# Side-chain swaps in a nanobody against a Microviridae nonstructural protein

A surface that mixes hydrocarbon with charge poses a double problem: a binder must cover the nonpolar groups without stranding the polar ones away from water. This site on a nonstructural protein from Microviridae set valine, phenylalanine and methionine side chains beside carboxylates, amides and loop backbone.

The target sequence, possibly a single domain of the protein, was: MITPMFCVYDITANLFGAPFLATNAPVAIRQFQQELTNEQVSGPMQTHPQDFKLFEVAVFNNEHGRILPHDQPLFLYQGSAKN

The starting nanobody was: QVQLVESGGGLVQAGGSLRLSCAASGNITRDYTMGWYRQTPGSQRELVATIEMLASGGAGNTNYVDSVKGRFTISGDNAKNTVYLQMSSLKPEDTAVYYCNLELKNRFIDSKTNYWGQGTQVTVSS

Predicted complex (target, then binder):
């Protein structure tokens, strides 16, 4: 099975976080949005959501144990400040 | 927001026992680490014990500072978001303010959020 791999980019730190898998890009975007609005924590993603972007960086083949990076990270979603 | 409430401290004679508890408020839907730290006046806060609290239920790995191994036991009740420290064979050098800690790691970025209790005094008399 081919499963997309994602990273969150921290604009202020100029770093990508650890990669994670999700079923597809819409699911990854939903999970990212849920974290930005998570009321249980007060970390940088909640206080400065505009500093974070979501990218798809690779695909993972679980039949062969292979990671196939994209030529460039594919931009998916920009965090935004709360209304 | 997560809030922590400690209880169970007090005065005890050397060789005695105490049980500390710390309850976390809030609906925590992911894995987190809880633990106990202690501090005497003029010193840095020292780790005592930690336990992983698994979202799936049950407890994960525990960790102890060497000076309490075999005397203290940390345990958790995930249903109540509560951690316990059973302290046995207490020594005067265990006298300190004990602080509950809850640490949440961000799943997406390298970031941790720590919550602290107000502290509970443990005094061990000789």
């Amino acid at each position: 099975m081919i499963t997309p791999m994602f990273c969150v980019y921290d604009i202020t730190a100029n770093l990508f976080g650890a990669p994670f898998l999700a079923t597809n890009a819409p699911v990854a975007i939903r999970q990212f949005q849920q974290e930005l609005t998570n009321e249980q924590v007060s970390g940088p993603m909640q206080t400065h959501p505009q500093d974070f972007k979501l990218f798809e960086v690779a695909v993972f083949n679980n039949e062969h144990g292979r990671i196939l990076p994209h030529d460039q990270p594919l931009f998916l979603y920009q965090g935004s400040a709360k209304n | 927001q997560v809030q922590l409430v400690e209880s169970g401290g007090g005065l005890v004679q050397a060789g005695g026992s105490l049980r500390l508890s710390c309850a976390a408020s809030g609906n925590i839907t992911r894995d987190y680490t809880m633990g106990w730290y202690r501090q005497t006046p003029g010193s840095q806060r020292e780790l005592v014990a930690t336990i992983e609290m698994l979202a799936s239920g049950g407890a994960g790995n525990t960790n102890y500072v060497d000076s309490v191994k075999g005397r203290f036991t940390i345990s958790g009740d995930n249903a109540k978001n509560t951690v316990y420290l059973q302290m046995s064979s207490l020594k005067p050098e265990d006298t300190a303010v004990y602080y509950c800690n809850l640490e949440l790691k961000n799943r997406f970025i390298d970031s941790k959020t720590n919550y602290w209790g107000q502290g509970t005094q443990v005094t061990v008399s000789s």

Initially, the binder's CDR3 loop laid Phe108, Ile109 and Ser111 against the target, while Asn106, Arg107 and Tyr115 supplied hydrogen bonds. Binder Gln1 and Asn27 added further hydrogen bonds, and Arg30 in CDR1 formed a salt bridge with target Glu35.

All structures and outcomes here were computed rather than measured, so every effect on binding is a prediction. Each mutant was compared with its parent, the best design up to that point.

## I109R

The I109R swap was predicted to diminish binding. Binder Ile109 had rested against target Val8, Met45 and Phe52, whereas the arginine mutant could not be placed reliably. These nonpolar neighbours probably offered little compensation for stripping water from a charged group.

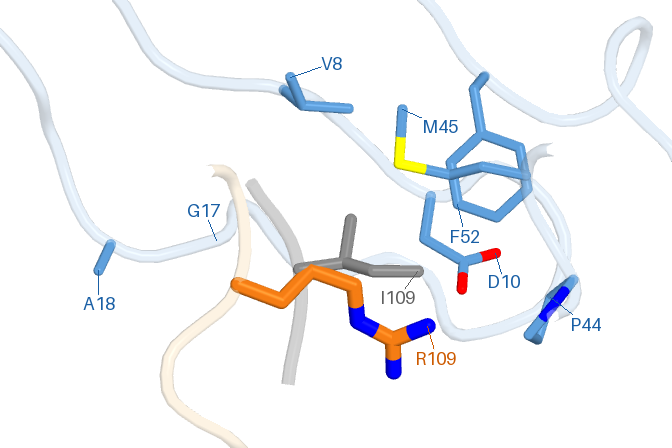
The I109R swap is shown with the old side chain in gray, the new one in orange and target residues, including Val8, Met45 and Phe52, in blue. In every panel, a dashed line is a polar contact in that particular model; the text goes by what most predictions agree on, which may be fewer bonds.

## S111Y

With S111Y, the modelled interface improved. Binder Ser111 had touched target Pro44, and tyrosine extended that contact to Gly43. Elsewhere, binder Val2 gained a backbone-to-backbone hydrogen bond with target Gln40. A broad ring plausibly covered the glycine and proline surface better than serine could. This mutant became the parent.

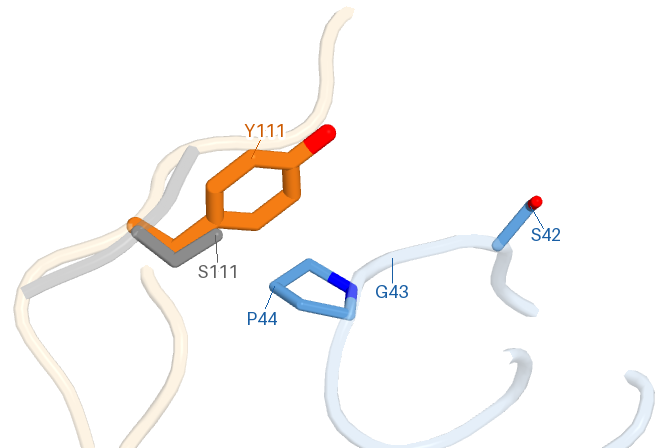
The S111Y swap appears beside target Ser42, Gly43 and Pro44.

## Y111R+Y115G

The Y111R+Y115G mutant was predicted to bind far worse. In the parent, Tyr111 covered target Gly43 and Pro44, while Tyr115 only grazed target Gln40, Val41 and Ser42. No dependable binding arrangement emerged without these rings. Lost packing at position 111 was a plausible cause, though glycine could also have loosened the backbone.

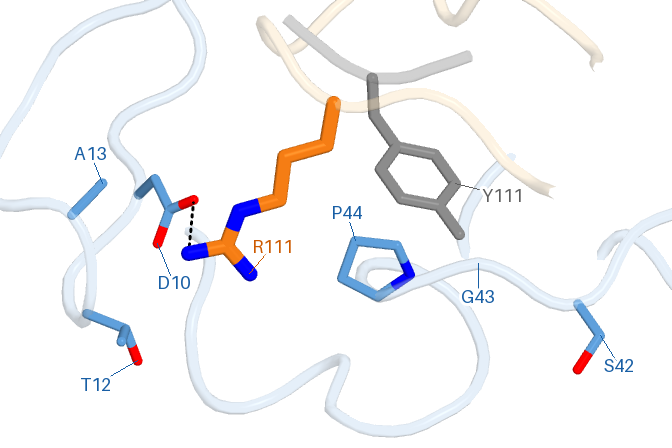
The Y111R swap is shown near target Asp10, Ser42, Gly43 and Pro44.

## F108I

F108I was predicted to diminish binding sharply. Binder Phe108 had nestled among target Val8, Phe20, Gln31, Glu35 and Met45, spanning strand and helix residues. The mutant's placement was uncertain. Isoleucine is also hydrophobic, so the loss suggested that the ring's reach and flat shape mattered.

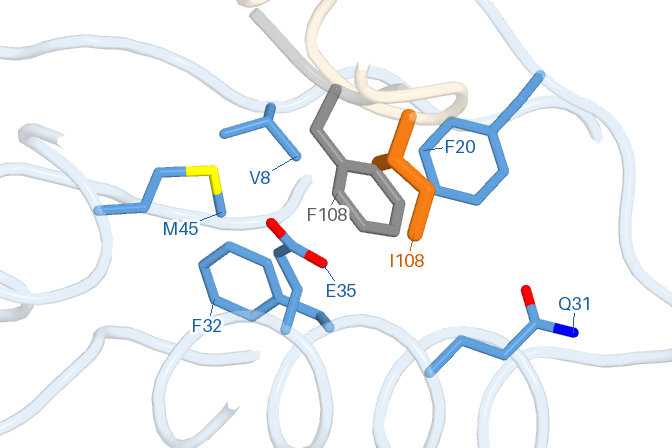
F108I is overlaid on the parent's pose among target Val8, Phe20, Glu35 and Met45.

## F108K+I109M

The modelled interface deteriorated severely with F108K+I109M. Both original binder residues had packed against target Val8 and Met45, and no trustworthy contacts could be assigned to their replacements. Lysine's charge in a largely nonpolar setting seemed the likelier problem, but the methionine was never tested alone.

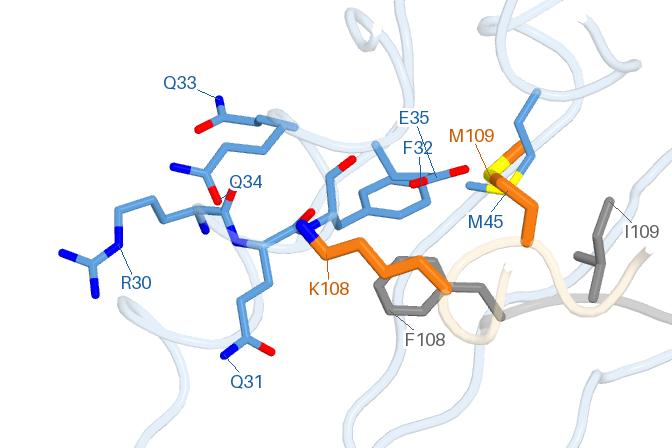
F108K+I109M is overlaid on the parent's pose near target Gln31, Phe32, Glu35 and Met45.

## N106F

The N106F mutant was predicted to bind much worse. Binder Asn106 had hydrogen-bonded to target Glu35, which a phenylalanine side chain cannot do. The mutant lacked a well-defined position on the target, perhaps because a bulky ring crowded a spot suited to a small amide.

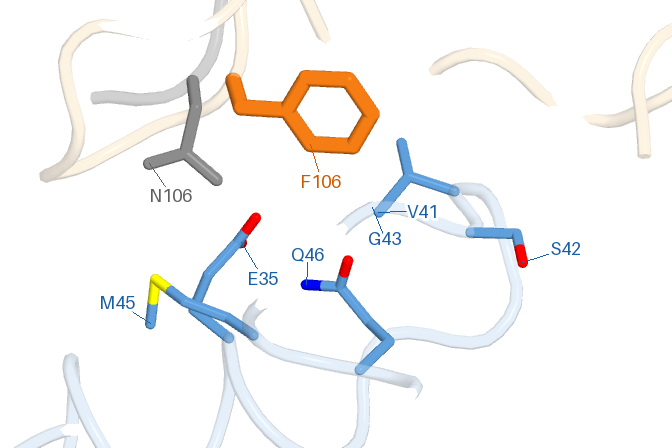
N106F is shown with target Glu35, Val41, Met45 and Gln46.

## F108W+Y115D

Together, F108W+Y115D were predicted to diminish binding greatly. The swaps replaced the binder's well-packed Phe108 and its lightly touching Tyr115, leaving the complex poorly defined. Tryptophan may have been too large for the space between target Phe20 and Met45, or aspartate may have been unwelcome at a site bearing acidic groups. The pairing left the cause unresolved.

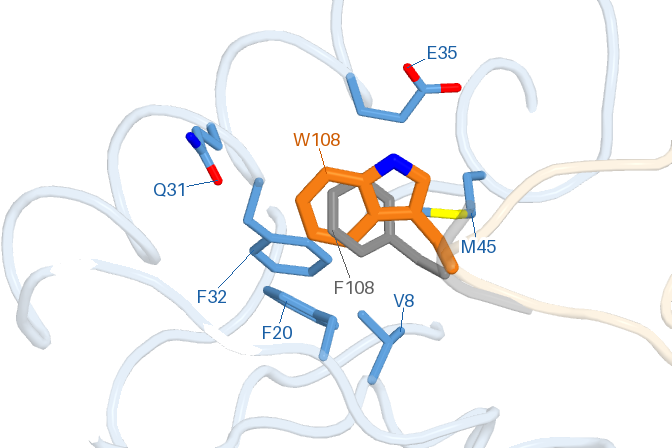
F108W appears among target Val8, Phe20, Gln31, Phe32, Glu35 and Met45.

## R107L

R107L was predicted to boost binding. Binder Arg107 had hydrogen-bonded to target Gln31; leucine instead lay against target Glu35 and hydrogen-bonded to it through the binder's backbone. A glutamate has a hydrocarbon stem as well as a charge, which may explain why leucine suited it.

Contacts shifted nearby as well. Binder Leu104, Asn106 and Ile109 gained packing against target Gln40, Val41 and Pro44, respectively. The hydrogen bonds from binder Val2 to target Gln40 and from binder Asn106 to target Glu35 disappeared, as did the contact of binder Ile109 with target Val8. The benefit may therefore have come from a resettling of the whole loop. Leu107 was carried forward with Tyr111.

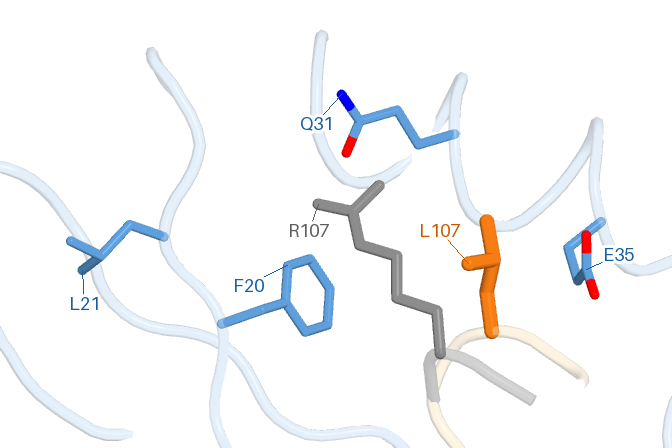
R107L is shown beside target Phe20, Leu21, Gln31 and Glu35.

## K105S+I109F

The K105S+I109F mutant was predicted to bind better. Binder Lys105 had made no stable contact, and serine merely brushed target Val41. At binder position 109, isoleucine had touched target Pro44, Met45 and Phe52; phenylalanine gave up Pro44, kept the others and reached Val8, Asp10 and Gly17. Binder Tyr111 lost its contact with target Gly43.

Fuller coverage of the hydrophobic patch by the ring was an attractive explanation, although removing the lysine could also have helped. Both swaps entered the parent.

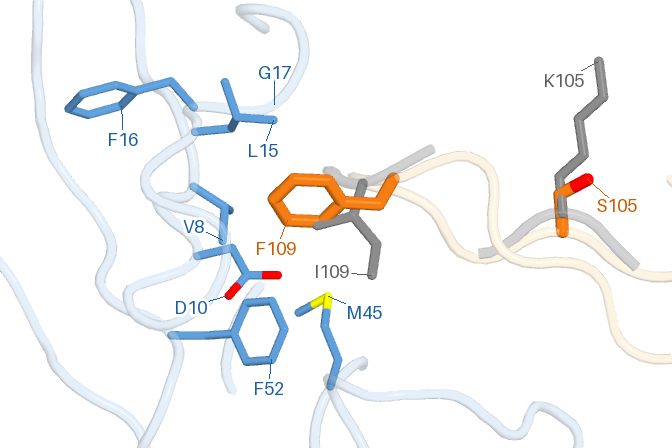
K105S+I109F is shown with target Val8, Asp10, Gly17, Met45 and Phe52.

## I28G+Y111F

With I28G+Y111F, the modelled interface deteriorated markedly. In this parent, Tyr111 both lay on target Pro44 and hydrogen-bonded to target Asp10, while Ile28 in CDR1 skimmed target Gln40. The mutant had no reliable fit. Phenylalanine lacks the hydroxyl needed for that hydrogen bond, but added flexibility in CDR1 could have contributed too.

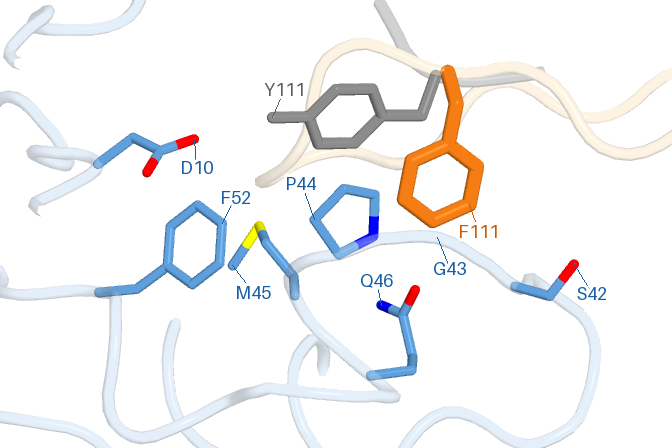
Y111F is overlaid on the parent's pose near target Asp10, Pro44 and Phe52.

## E52L

E52L left predicted binding essentially unchanged. Neither glutamate nor leucine at this binder CDR2 position made a lasting contact with the target, which probably explained why removing the charge mattered so little. The parent was retained.

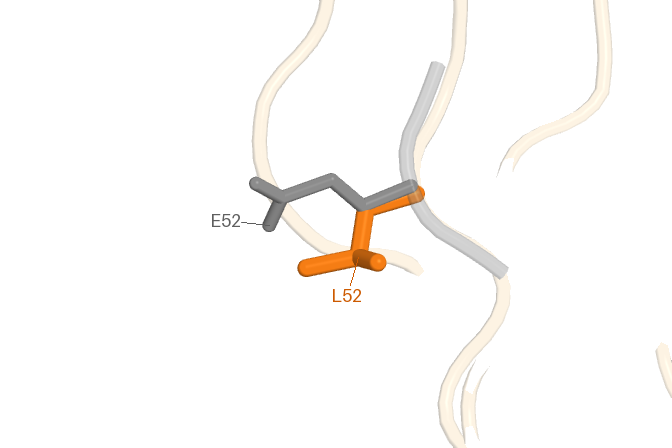
E52L is shown with no target residue close enough to draw.

## L104F

The L104F swap was predicted to diminish binding. Phenylalanine met target Gln40 and Val41 just as leucine had, so its own partners did not explain the result. Further along the binder, Asn106 traded its hydrogen bond with target Gln46 for one with Glu35, Leu107 lost its backbone bond to target Glu35, and Phe108 lost contact with target Gln31. The larger side chain may have nudged the loop out of register.

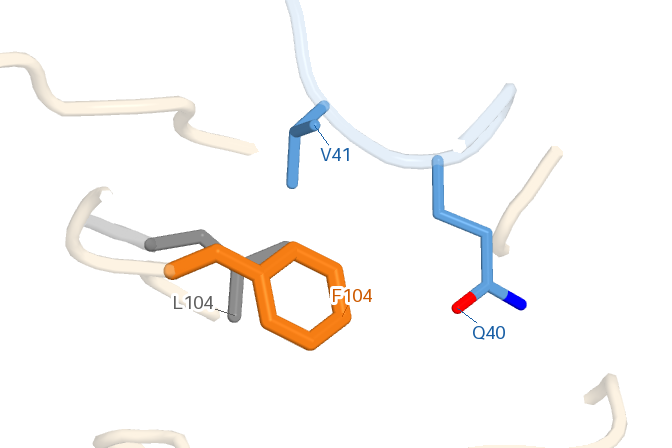
L104F appears against target Gln40 and Val41.

## S56G

The S56G mutant was predicted to bind about as well as the parent and was not kept. This binder CDR2 residue had no persistent target contact before or after the swap, so its hydroxyl apparently added little to the interface.

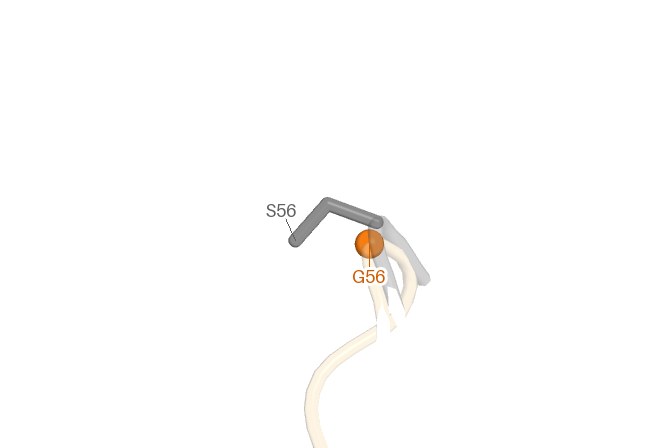
S56G is shown without target residues, none being within drawing range.

## L104F+Y111L

L104F+Y111L was predicted to bind far worse. Binder Leu104 had packed against target Gln40 and Val41, and binder Tyr111 had engaged target Asp10 and Pro44; the mutant's contacts were too uncertain to interpret. Because L104F alone had cost less, losing the tyrosine's ring and hydroxyl probably added to the damage.

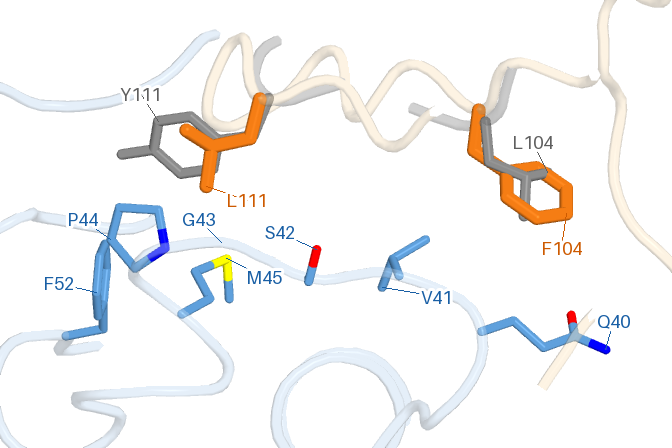
L104F+Y111L is overlaid on the parent's pose beside target Gln40, Val41, Pro44 and Phe52.

## S105W+F108Q

The modelled interface deteriorated greatly with S105W+F108Q. Binder Ser105 had only brushed target Val41, but Phe108 was by now surrounded by target Val8, Phe20, Gln31, Phe32, Glu35 and Met45. No convincing complex was obtained. Polar glutamine was probably a poor substitute for the ring, although tryptophan's bulk may have interfered as well.

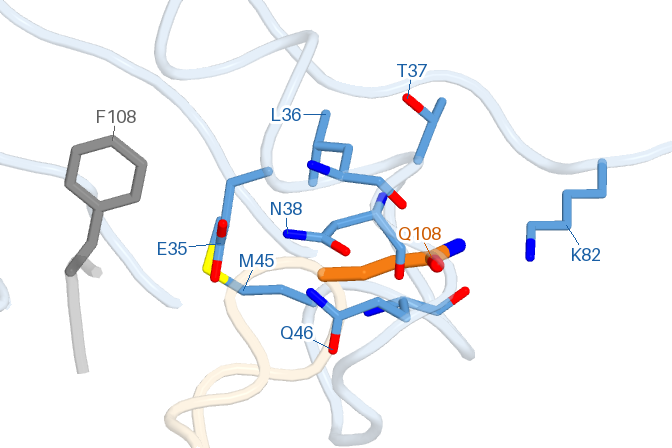
F108Q is overlaid on the parent's pose near target Glu35, Asn38, Met45 and Gln46.

## A55P

The modelled interface held steady with A55P. Proline restricts the backbone, but neither it nor alanine consistently reached the target from this part of the binder's CDR2. The swap was not carried forward.

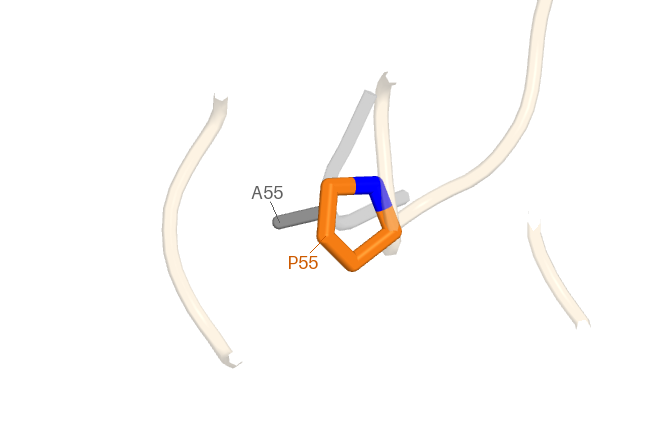
A55P is shown with no target residue near enough to include.

## F108I

Made in the parent that now carried Ser105, Leu107 and Phe109, F108I was again predicted to diminish binding sharply. The ring's packing against target Val8, Phe20, Phe32 and their neighbours gave way to an uncertain placement of the binder. An aromatic residue next door at position 109 apparently could not make up for the loss.

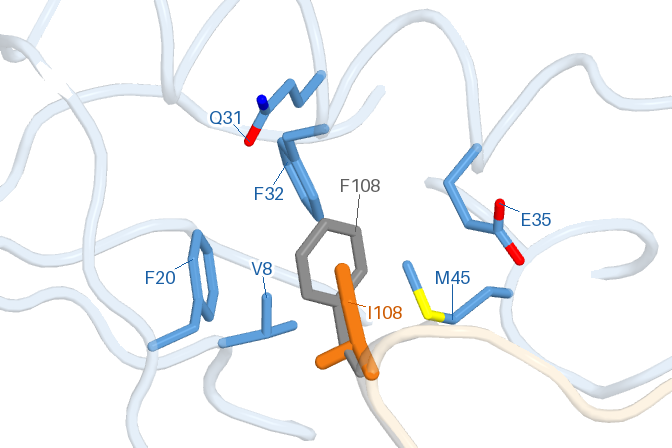
F108I is shown among target Val8, Phe20, Gln31, Phe32, Glu35 and Met45.

## K105S+R107L+I109F+S111Y

The best design overall combined K105S+R107L+I109F+S111Y, all in CDR3. It was predicted to bind far better than the starting nanobody, although its interface was modelled with only moderate confidence.

Its sequence was: QVQLVESGGGLVQAGGSLRLSCAASGNITRDYTMGWYRQTPGSQRELVATIEMLASGGAGNTNYVDSVKGRFTISGDNAKNTVYLQMSSLKPEDTAVYYCNLELSNLFFDYKTNYWGQGTQVTVSS

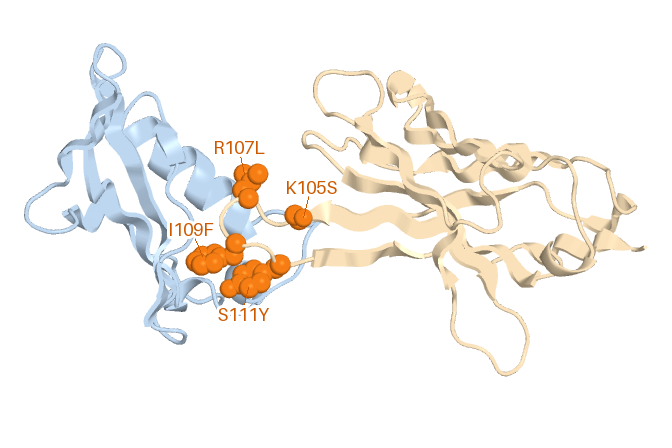
The whole final complex is shown with the target in pale blue, the binder in pale orange and the side chains that differ from the start as orange spheres.

## What the predictions favored

The predictions favored an aromatic core in CDR3. Binder Phe108 and Phe109 together covered the hydrophobic surface formed by target Val8, Phe20, Phe32, Met45 and Phe52. Tyrosine suited binder position 111, offering a ring to target Pro44 and a hydroxyl to Asp10. Leucines suited positions 104 and 107, the former against target Gln40 and Val41 and the latter against Glu35.

Polar contacts surrounded this core. Binder Asn106 hydrogen-bonded to target Gln46, and binder Arg30 paired with target Glu35. Binder Gln1, Asn27, Thr113 and Tyr115 hydrogen-bonded to the target loop from Glu39 to Ser42, although their individual contributions were not isolated. The CDR2 swaps made no appreciable difference.

The predictions argued against arginine at binder position 109, isoleucine at 108 and phenylalanine at 104 or 106. Every mutant that replaced Phe108 or Tyr111 was predicted to bind far worse, though Tyr111 was only ever replaced alongside another swap. The favored binder thus placed rings at 108, 109 and 111 and kept smaller aliphatic or polar side chains from 104 to 107.